A tyrosine sits on a β-strand of the TRAM domain of RimO, the ribosomal protein uS12 methylthiotransferase of Actinobacillus pleuropneumoniae. With a tryptophan and many acidic residues, it forms the site our antibody Fv faces.

Target: QQKVGKTLAVIIDEIDEEGIIGRSMADAPEIDGVVYVDNLSEQEVKVGQVISVSITNADEYDLWGTC

Starting antibody: VH: EVQLVESGGGLVQPGGSLRLSCAASGFHLDYHQMNWVRQAPGKGLEWVGEIEKYTRGSTTHYAESVKGRFTISRDDSKNSLYLQMNSLKTEDTAVYYCARTAFTFRNGRKYYTGLDPWGQGTTVTVSS VL: DIVMTQTPLSLSVTPGQPASISCKSSQSLQDSNGYIYLNWVLQKPGQSPQRLIYEASKRASGVPDRFSGSGSGTDFTLKISRVEAEDVGVYYCMQSLRGYTFGQGTKLEIK

Co-folded model of the target and the binder:
Amino acid sequence: QQKVGKTLAVIIDEIDEEGIIGRSMADAPEIDGVVYVDNLSEQEVKVGQVISVSITNADEYDLWGTC
Amino acid sequence: EVQLVESGGGLVQPGGSLRLSCAASGFHLDYHQMNWVRQAPGKGLEWVGEIEKYTRGSTTHYAESVKGRFTISRDDSKNSLYLQMNSLKTEDTAVYYCARTAFTFRNGRKYYTGLDPWGQGTTVTVSS
Amino acid sequence: DIVMTQTPLSLSVTPGQPASISCKSSQSLQDSNGYIYLNWVLQKPGQSPQRLIYEASKRASGVPDRFSGSGSGTDFTLKISRVEAEDVGVYYCMQSLRGYTFGQGTKLEIK
Repeated sequence: QQKVGKTLAVIIDEIDEEGIIGRSMADAPEIDGVVYVDNLSEQEVKVGQVISVSITNADEYDLWGTC
Repeated sequence: EVQLVESGGGLVQPGGSLRLSCAASGFHLDYHQMNWVRQAPGKGLEWVGEIEKYTRGSTTHYAESVKGRFTISRDDSKNSLYLQMNSLKTEDTAVYYCARTAFTFRNGRKYYTGLDPWGQGTTVTVSS
Repeated sequence: DIVMTQTPLSLSVTPGQPASISCKSSQSLQDSNGYIYLNWVLQKPGQSPQRLIYEASKRASGVPDRFSGSGSGTDFTLKISRVEAEDVGVYYCMQSLRGYTFGQGTKLEIK
């Protein structure tokens, strides 16, 4: 919600053909959470990598976006 | 590489209890909504219940036929899902599958796309 | 609860011929964004169920293009353009709008 339209640094935890799941690298607890990422750019990524994610939607607990 | 493996099935008398386990590999189980589905001999599939991902408080929901008797839980340190079955009845006889809720993206939104993967199943027989 | 009704419950098909399975829901499975919460699941003999179709018409990864899904609202169809021996099994429709409810299943056999 407040995060929609922002770009976050995300550490990749899971990769599959449906998408990427990671954690935000924010210092503040209010944005510690799981980020679901659509790899629209089709960039090559690895678990443990940090990527920039444009946030496109949010609910009370989850964020998701594109990279 | 993504895999679910159920265990803990067996023969139990009516009124008894049994705990099923589902070990996940290739993904973080607590990041996903997880499900139990059962199949009685010669019958179709019946959803048993779900546990939400941890970011939604790991809340559980159950089919009416098992509510109050079955409890779903998970242990994130073991990447495992559990089904505690109490007050078992003969009609609970079935193969029990664990299954992950799958998702996809559409226009910047996440949508659930059914159940994938499924485990191999574990058999529970409730008989005197 | 949303009731899912499949027809036929059994289907016997000559290899290479088409097959069609109908699924009706007691309520619309389409949300305000147009997403359709209708899925098809295949259980081959002696195997665990596997995801086949989601959002009424989208094939899951690895599913051959001879499988196609269609429909909206409350009426849905799964078609196999040319049935092969590996397609035998039980096909279930499943709604995912509110919890999960399966149809009764349609057993596909080769004759």

All structures and outcomes here are computed predictions, untested in the lab. Numbering is sequential along each chain. Antibody residues are marked VH or VL, and the rest, including that tyrosine, Tyr36, belong to the target. The baseline is the best design so far.

In CDR-H3, VH Phe105 and VH Lys110 both lie against Tyr36 and Trp64, with the phenylalanine also reaching Val37 and Asp38. Is predicted binding up, down or flat after VH F105I and K110T? Up, making this the baseline. The isoleucine keeps Tyr36 and Val37, and the threonine hydrogen-bonds to Trp64. Smaller side chains may fit better, though neither can be credited alone.

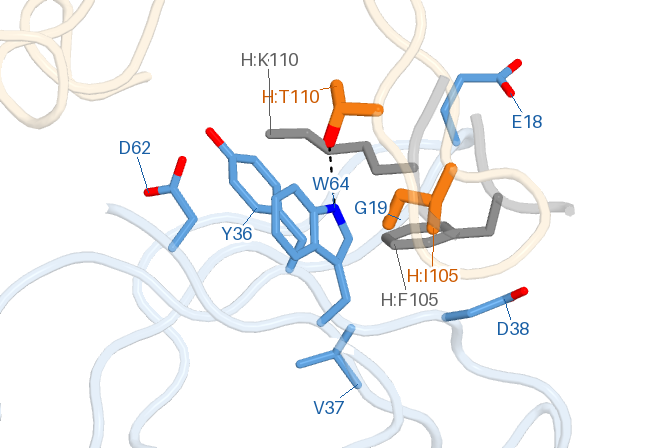
VH F105I and K110T (old side chains gray, new orange) with target residues in blue, including Tyr36, Val37 and Trp64. These views use one predicted model apiece and draw its polar contacts as dashes; the discussion ignores those that don't recur across predictions.

VH Phe103 rests on Ile21 and Tyr36, VH Tyr54 grazes Val34, and VH Arg109 brushes Asn57 and Trp64. Do VH Y54P, F103Q and R109K make a stronger or weaker binder? Stronger, by prediction, and all three stay. The new residues make little contact, but VH Ile105 gains a backbone hydrogen bond with Glu18 and VH Thr55 meets Tyr61. Shedding bulk may let the loops settle.

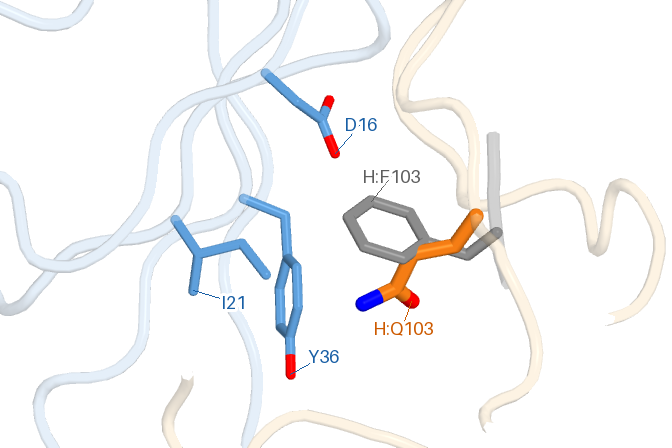
VH F103Q with target Asp16, Ile21 and Tyr36.

VH Ile105 now also touches Gly19, Tyr36, Val37 and Asp38, while VL Tyr54 leans on Glu18. What happens with VH I105R and VL Y54N? Predicted binding gets much weaker, and no reliable pose emerges. A charge may be unwelcome beside Tyr36 and Val37, though losing the VL ring could also matter.

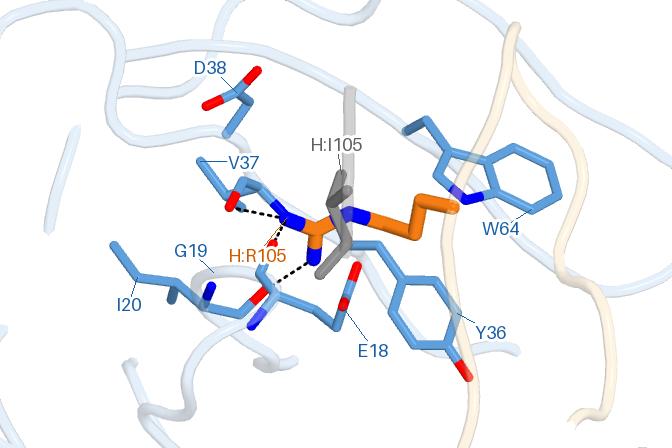
VH I105R with target Glu18, Tyr36, Val37 and their neighbors.

VH Gln103 skims Glu18, Ile21 and Tyr36, VH Asn107 grazes Asp38, and VL Ala60 has no lasting contact. What do VH Q103K and N107G plus VL A60S do to modelled affinity? They reduce it. The lysine lies on Tyr36 and the glycine backbone hydrogen-bonds to Asp38, but VH Thr55 loses Tyr61 and its hydrogen bond to Asp62, perhaps the greater cost.

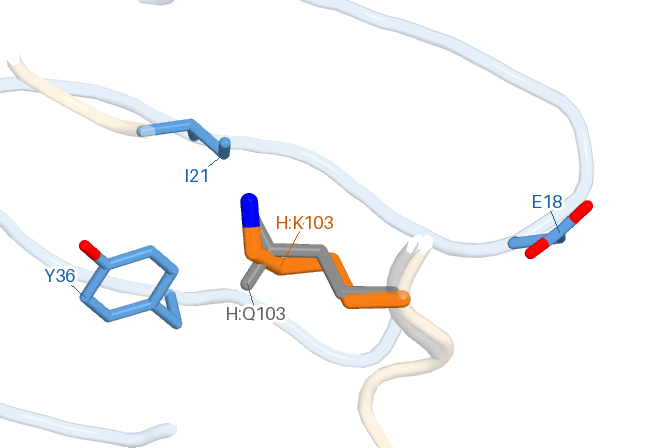
VH Q103K with target Glu18, Ile21 and Tyr36.

VH Lys53 hydrogen-bonds to Tyr36, VH Thr55 holds Tyr61 and Asp62, and VH Ile105 nestles against Tyr36 and Val37. If the baseline acquires VH K53M, T55K and I105N, which way does binding move? Sharply downward, the prediction says, with no trustworthy pose to inspect. Disturbing three contact points at once is probably too much.

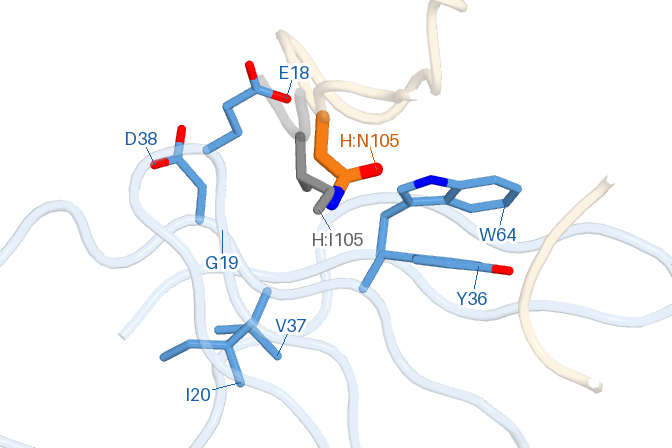
VH I105N with target Gly19, Tyr36, Val37 and their neighbors.

VH Asn107 only just reaches Asp38, and VL Gln30 has no steady partner. Do VH N107G and VL Q30V strengthen, weaken or preserve binding? They weaken it, by the computed estimate. Neither new residue adds a contact, and VH Thr55 again slips off Tyr61, a possible cause.

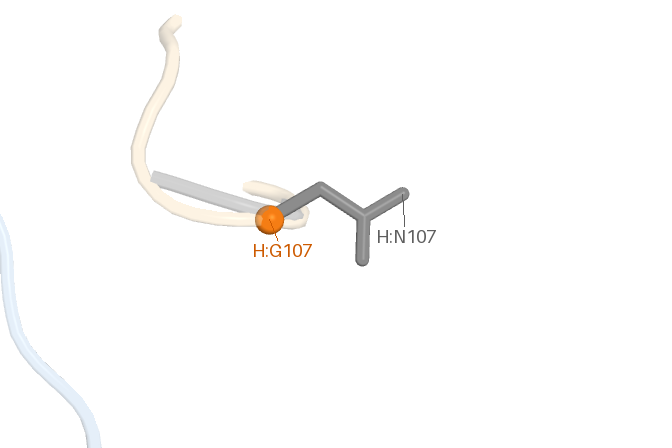
VH N107G, with no target residue near enough to draw.

VH His28 lies on Asp13 and Glu14, VH Arg56 forms salt bridges with Asp59 and Asp62, and VH Gln103 skims Tyr36. Up, down or flat after VH H28F, R56Y and Q103M? Predicted binding is down. The phenylalanine keeps the histidine's contacts and the methionine meets Tyr36. The tyrosine packs against Tyr61 but trades salt bridges for hydrogen bonds, which may suit this acidic loop less. VH Thr55 also loses its bond to Asp62.

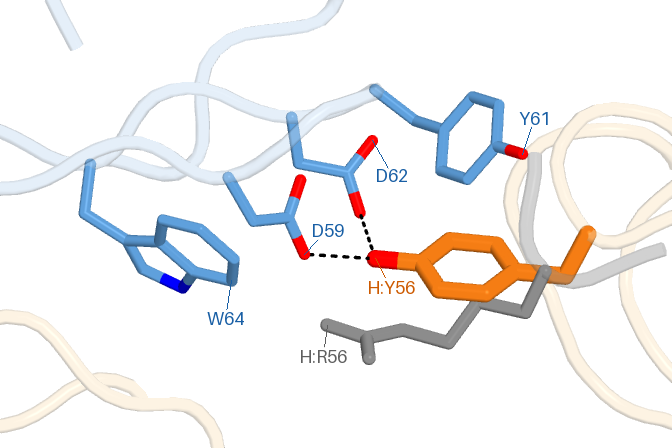
VH R56Y with target Asp59, Tyr61, Asp62 and Trp64.

VH Tyr31 hydrogen-bonds to Asp13 and covers Ile21 and Val34, while VH Lys109 brushes Trp64. Is the design with VH Y31L and K109F stronger or weaker? Far weaker, as modelled. The phenylalanine makes only glancing contact. The leucine touches Glu14 and Ile21 but gives up Asp13 and Val34, suggesting that tyrosine's reach and hydroxyl matter.

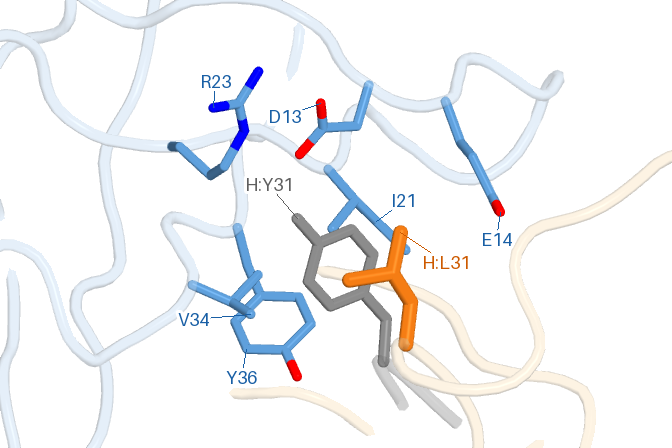
VH Y31L with target Asp13, Glu14, Ile21, Val34 and their neighbors.

VH Glu52 has no stable target contact, VH Asn107 grazes Asp38, and VH Thr113 hydrogen-bonds to Glu18. What happens if we go with VH E52D, N107G and T113N? Predicted binding improves, giving a new baseline. The aspartate stays unengaged, the asparagine only skims Glu18, and the glycine backbone bonds to Asp38. Elsewhere, VH Lys53 settles against Tyr36 and VH Thr104 against Glu18. Since the same glycine appears in two losing designs, the gain probably depends on its companions.

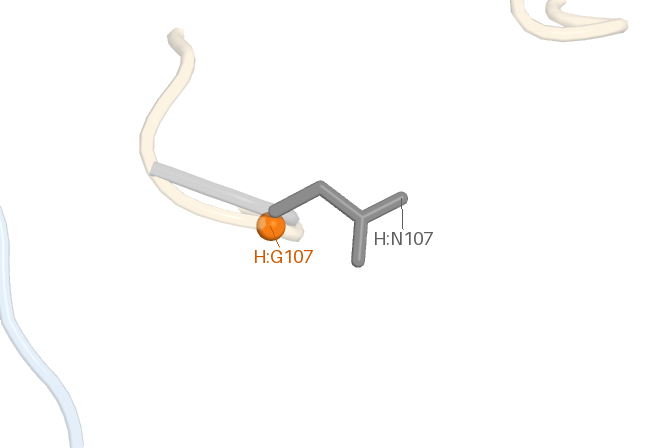
VH N107G, shown without target residues because none is close enough.

Neither VH Asp30 nor VH Asp116 holds the target, and VL Ala60 now brushes Glu17. What do VH D30R and D116S plus VL A60S do to expected affinity? They raise it slightly, and all are kept. The contacts don't explain why: the serines add nothing, and the arginine sits near the like-charged Arg23.

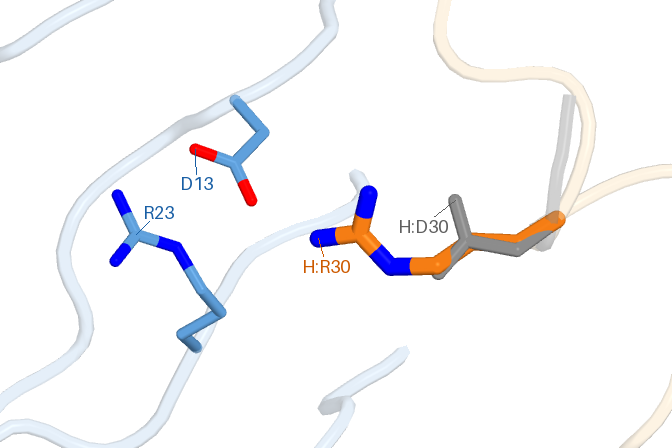
VH D30R with target Asp13 and Arg23.

VH His28 hydrogen-bonds to Glu14 through both side chain and backbone, and VH Gln103 still skims Glu18, Ile21 and Tyr36. Where would VH H28F and Q103R move binding? Downward, by prediction. The arginine lies across Ile21 and Tyr36, but phenylalanine cannot make the side-chain bond, and VH Thr55 leaves Tyr61. Either loss could contribute.

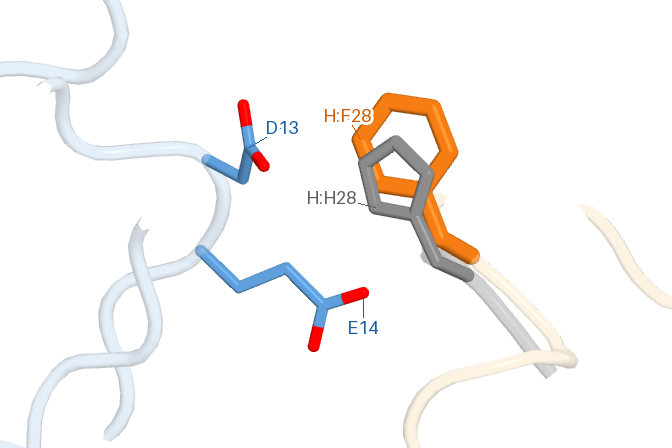
VH H28F with target Asp13 and Glu14.

VH Arg30 sits near Arg23, VH Arg106 forms a salt bridge with Glu18, and VH Gly107 bonds to Asp38. Do VH R30S, R106A and G107N strengthen, weaken or preserve binding? They roughly preserve it, as computed, so the baseline stands. All three interactions disappear. Relief from repulsion and new bonds to Glu18 from VH Thr104 and VL Arg51 may offset the losses.

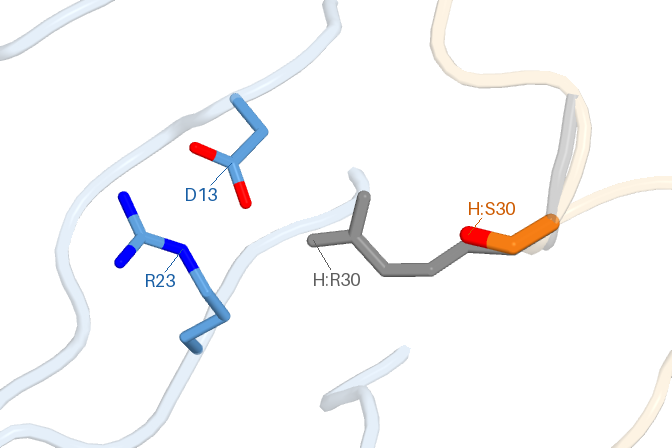
VH R30S with target Asp13 and Arg23.

The backbone of VH Gly108 hydrogen-bonds to Asn57, VH Lys109 grazes Trp64, and VH Asn113 skims Glu18. Up, down or flat after VH G108Y, K109F and N113H? Down, in the model. The tyrosine covers Thr56 and Asn57, the phenylalanine meets Trp64, and the histidine bonds to Glu18. Yet VH His28 loses a bond to Glu14 and VH Thr55 loses Tyr61, so the added bulk may displace the other loops.

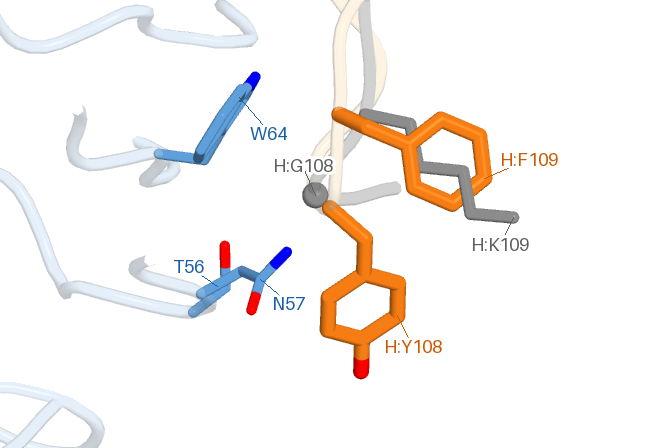
VH G108Y and K109F with target Thr56, Asn57 and Trp64.

VH Arg30 still neighbors Arg23, VH Thr110 hydrogen-bonds to Trp64, and VL Ala56 has no regular contact. Do VH R30Y and T110N plus VL A56V make a stronger or weaker binder? Neither: predicted binding is about equal, and the baseline stays. The tyrosine grazes Val34 and the valine adds no contact. The asparagine touches Tyr36 and keeps the Trp64 bond, suggesting that either small polar residue can serve.

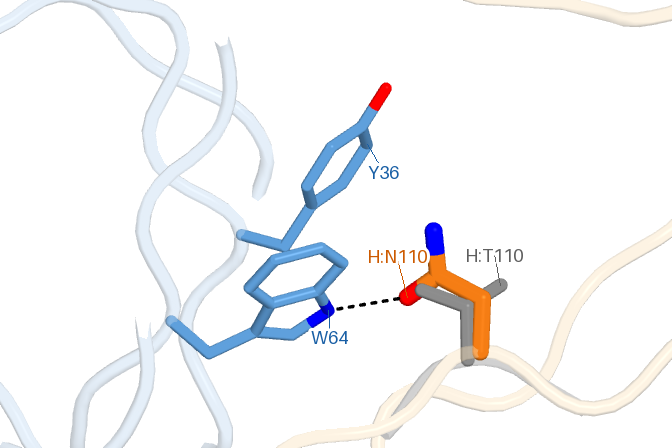
VH T110N with target Tyr36 and Trp64.

The best design therefore carries VH D30R, E52D, Y54P, F103Q, F105I, N107G, R109K, K110T, T113N and D116S, plus VL A60S. It is predicted to bind far better than the starting antibody, with moderate confidence in the modelled interface.

Final antibody: VH: EVQLVESGGGLVQPGGSLRLSCAASGFHLRYHQMNWVRQAPGKGLEWVGEIDKPTRGSTTHYAESVKGRFTISRDDSKNSLYLQMNSLKTEDTAVYYCARTAQTIRGGKTYYNGLSPWGQGTTVTVSS VL: DIVMTQTPLSLSVTPGQPASISCKSSQSLQDSNGYIYLNWVLQKPGQSPQRLIYEASKRSSGVPDRFSGSGSGTDFTLKISRVEAEDVGVYYCMQSLRGYTFGQGTKLEIK

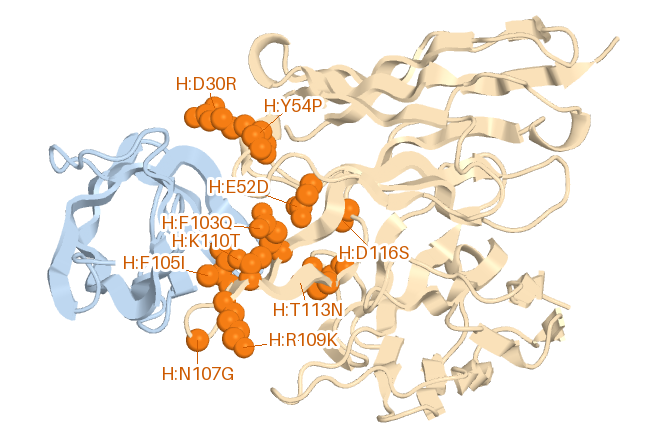
The final complex, with the target pale blue, the antibody pale orange and the changed side chains as orange spheres.

What does this target want? The predictions favor a compact hydrophobic side chain at VH 105, against Tyr36 and Val37, and a small polar one at VH 110 for Trp64. For the surrounding acids they favor hydrogen-bond donors and positive charge: VH His28 for Glu14, VH Tyr31 for Asp13, VH Arg56 for Asp59, and VL Arg51 and VL Lys58 for Glu17 and Glu18. They also favor keeping VH Thr55 seated on Tyr61 and Asp62, a grip that repeatedly loosens in losing designs.

They lean against charged or polar residues at VH 105, leucine at VH 31, phenylalanine at VH 28, paired aromatics at VH 108 and 109, and lysine, arginine or methionine in place of VH Gln103. Because every mutation comes with others, each of these preferences is an inference.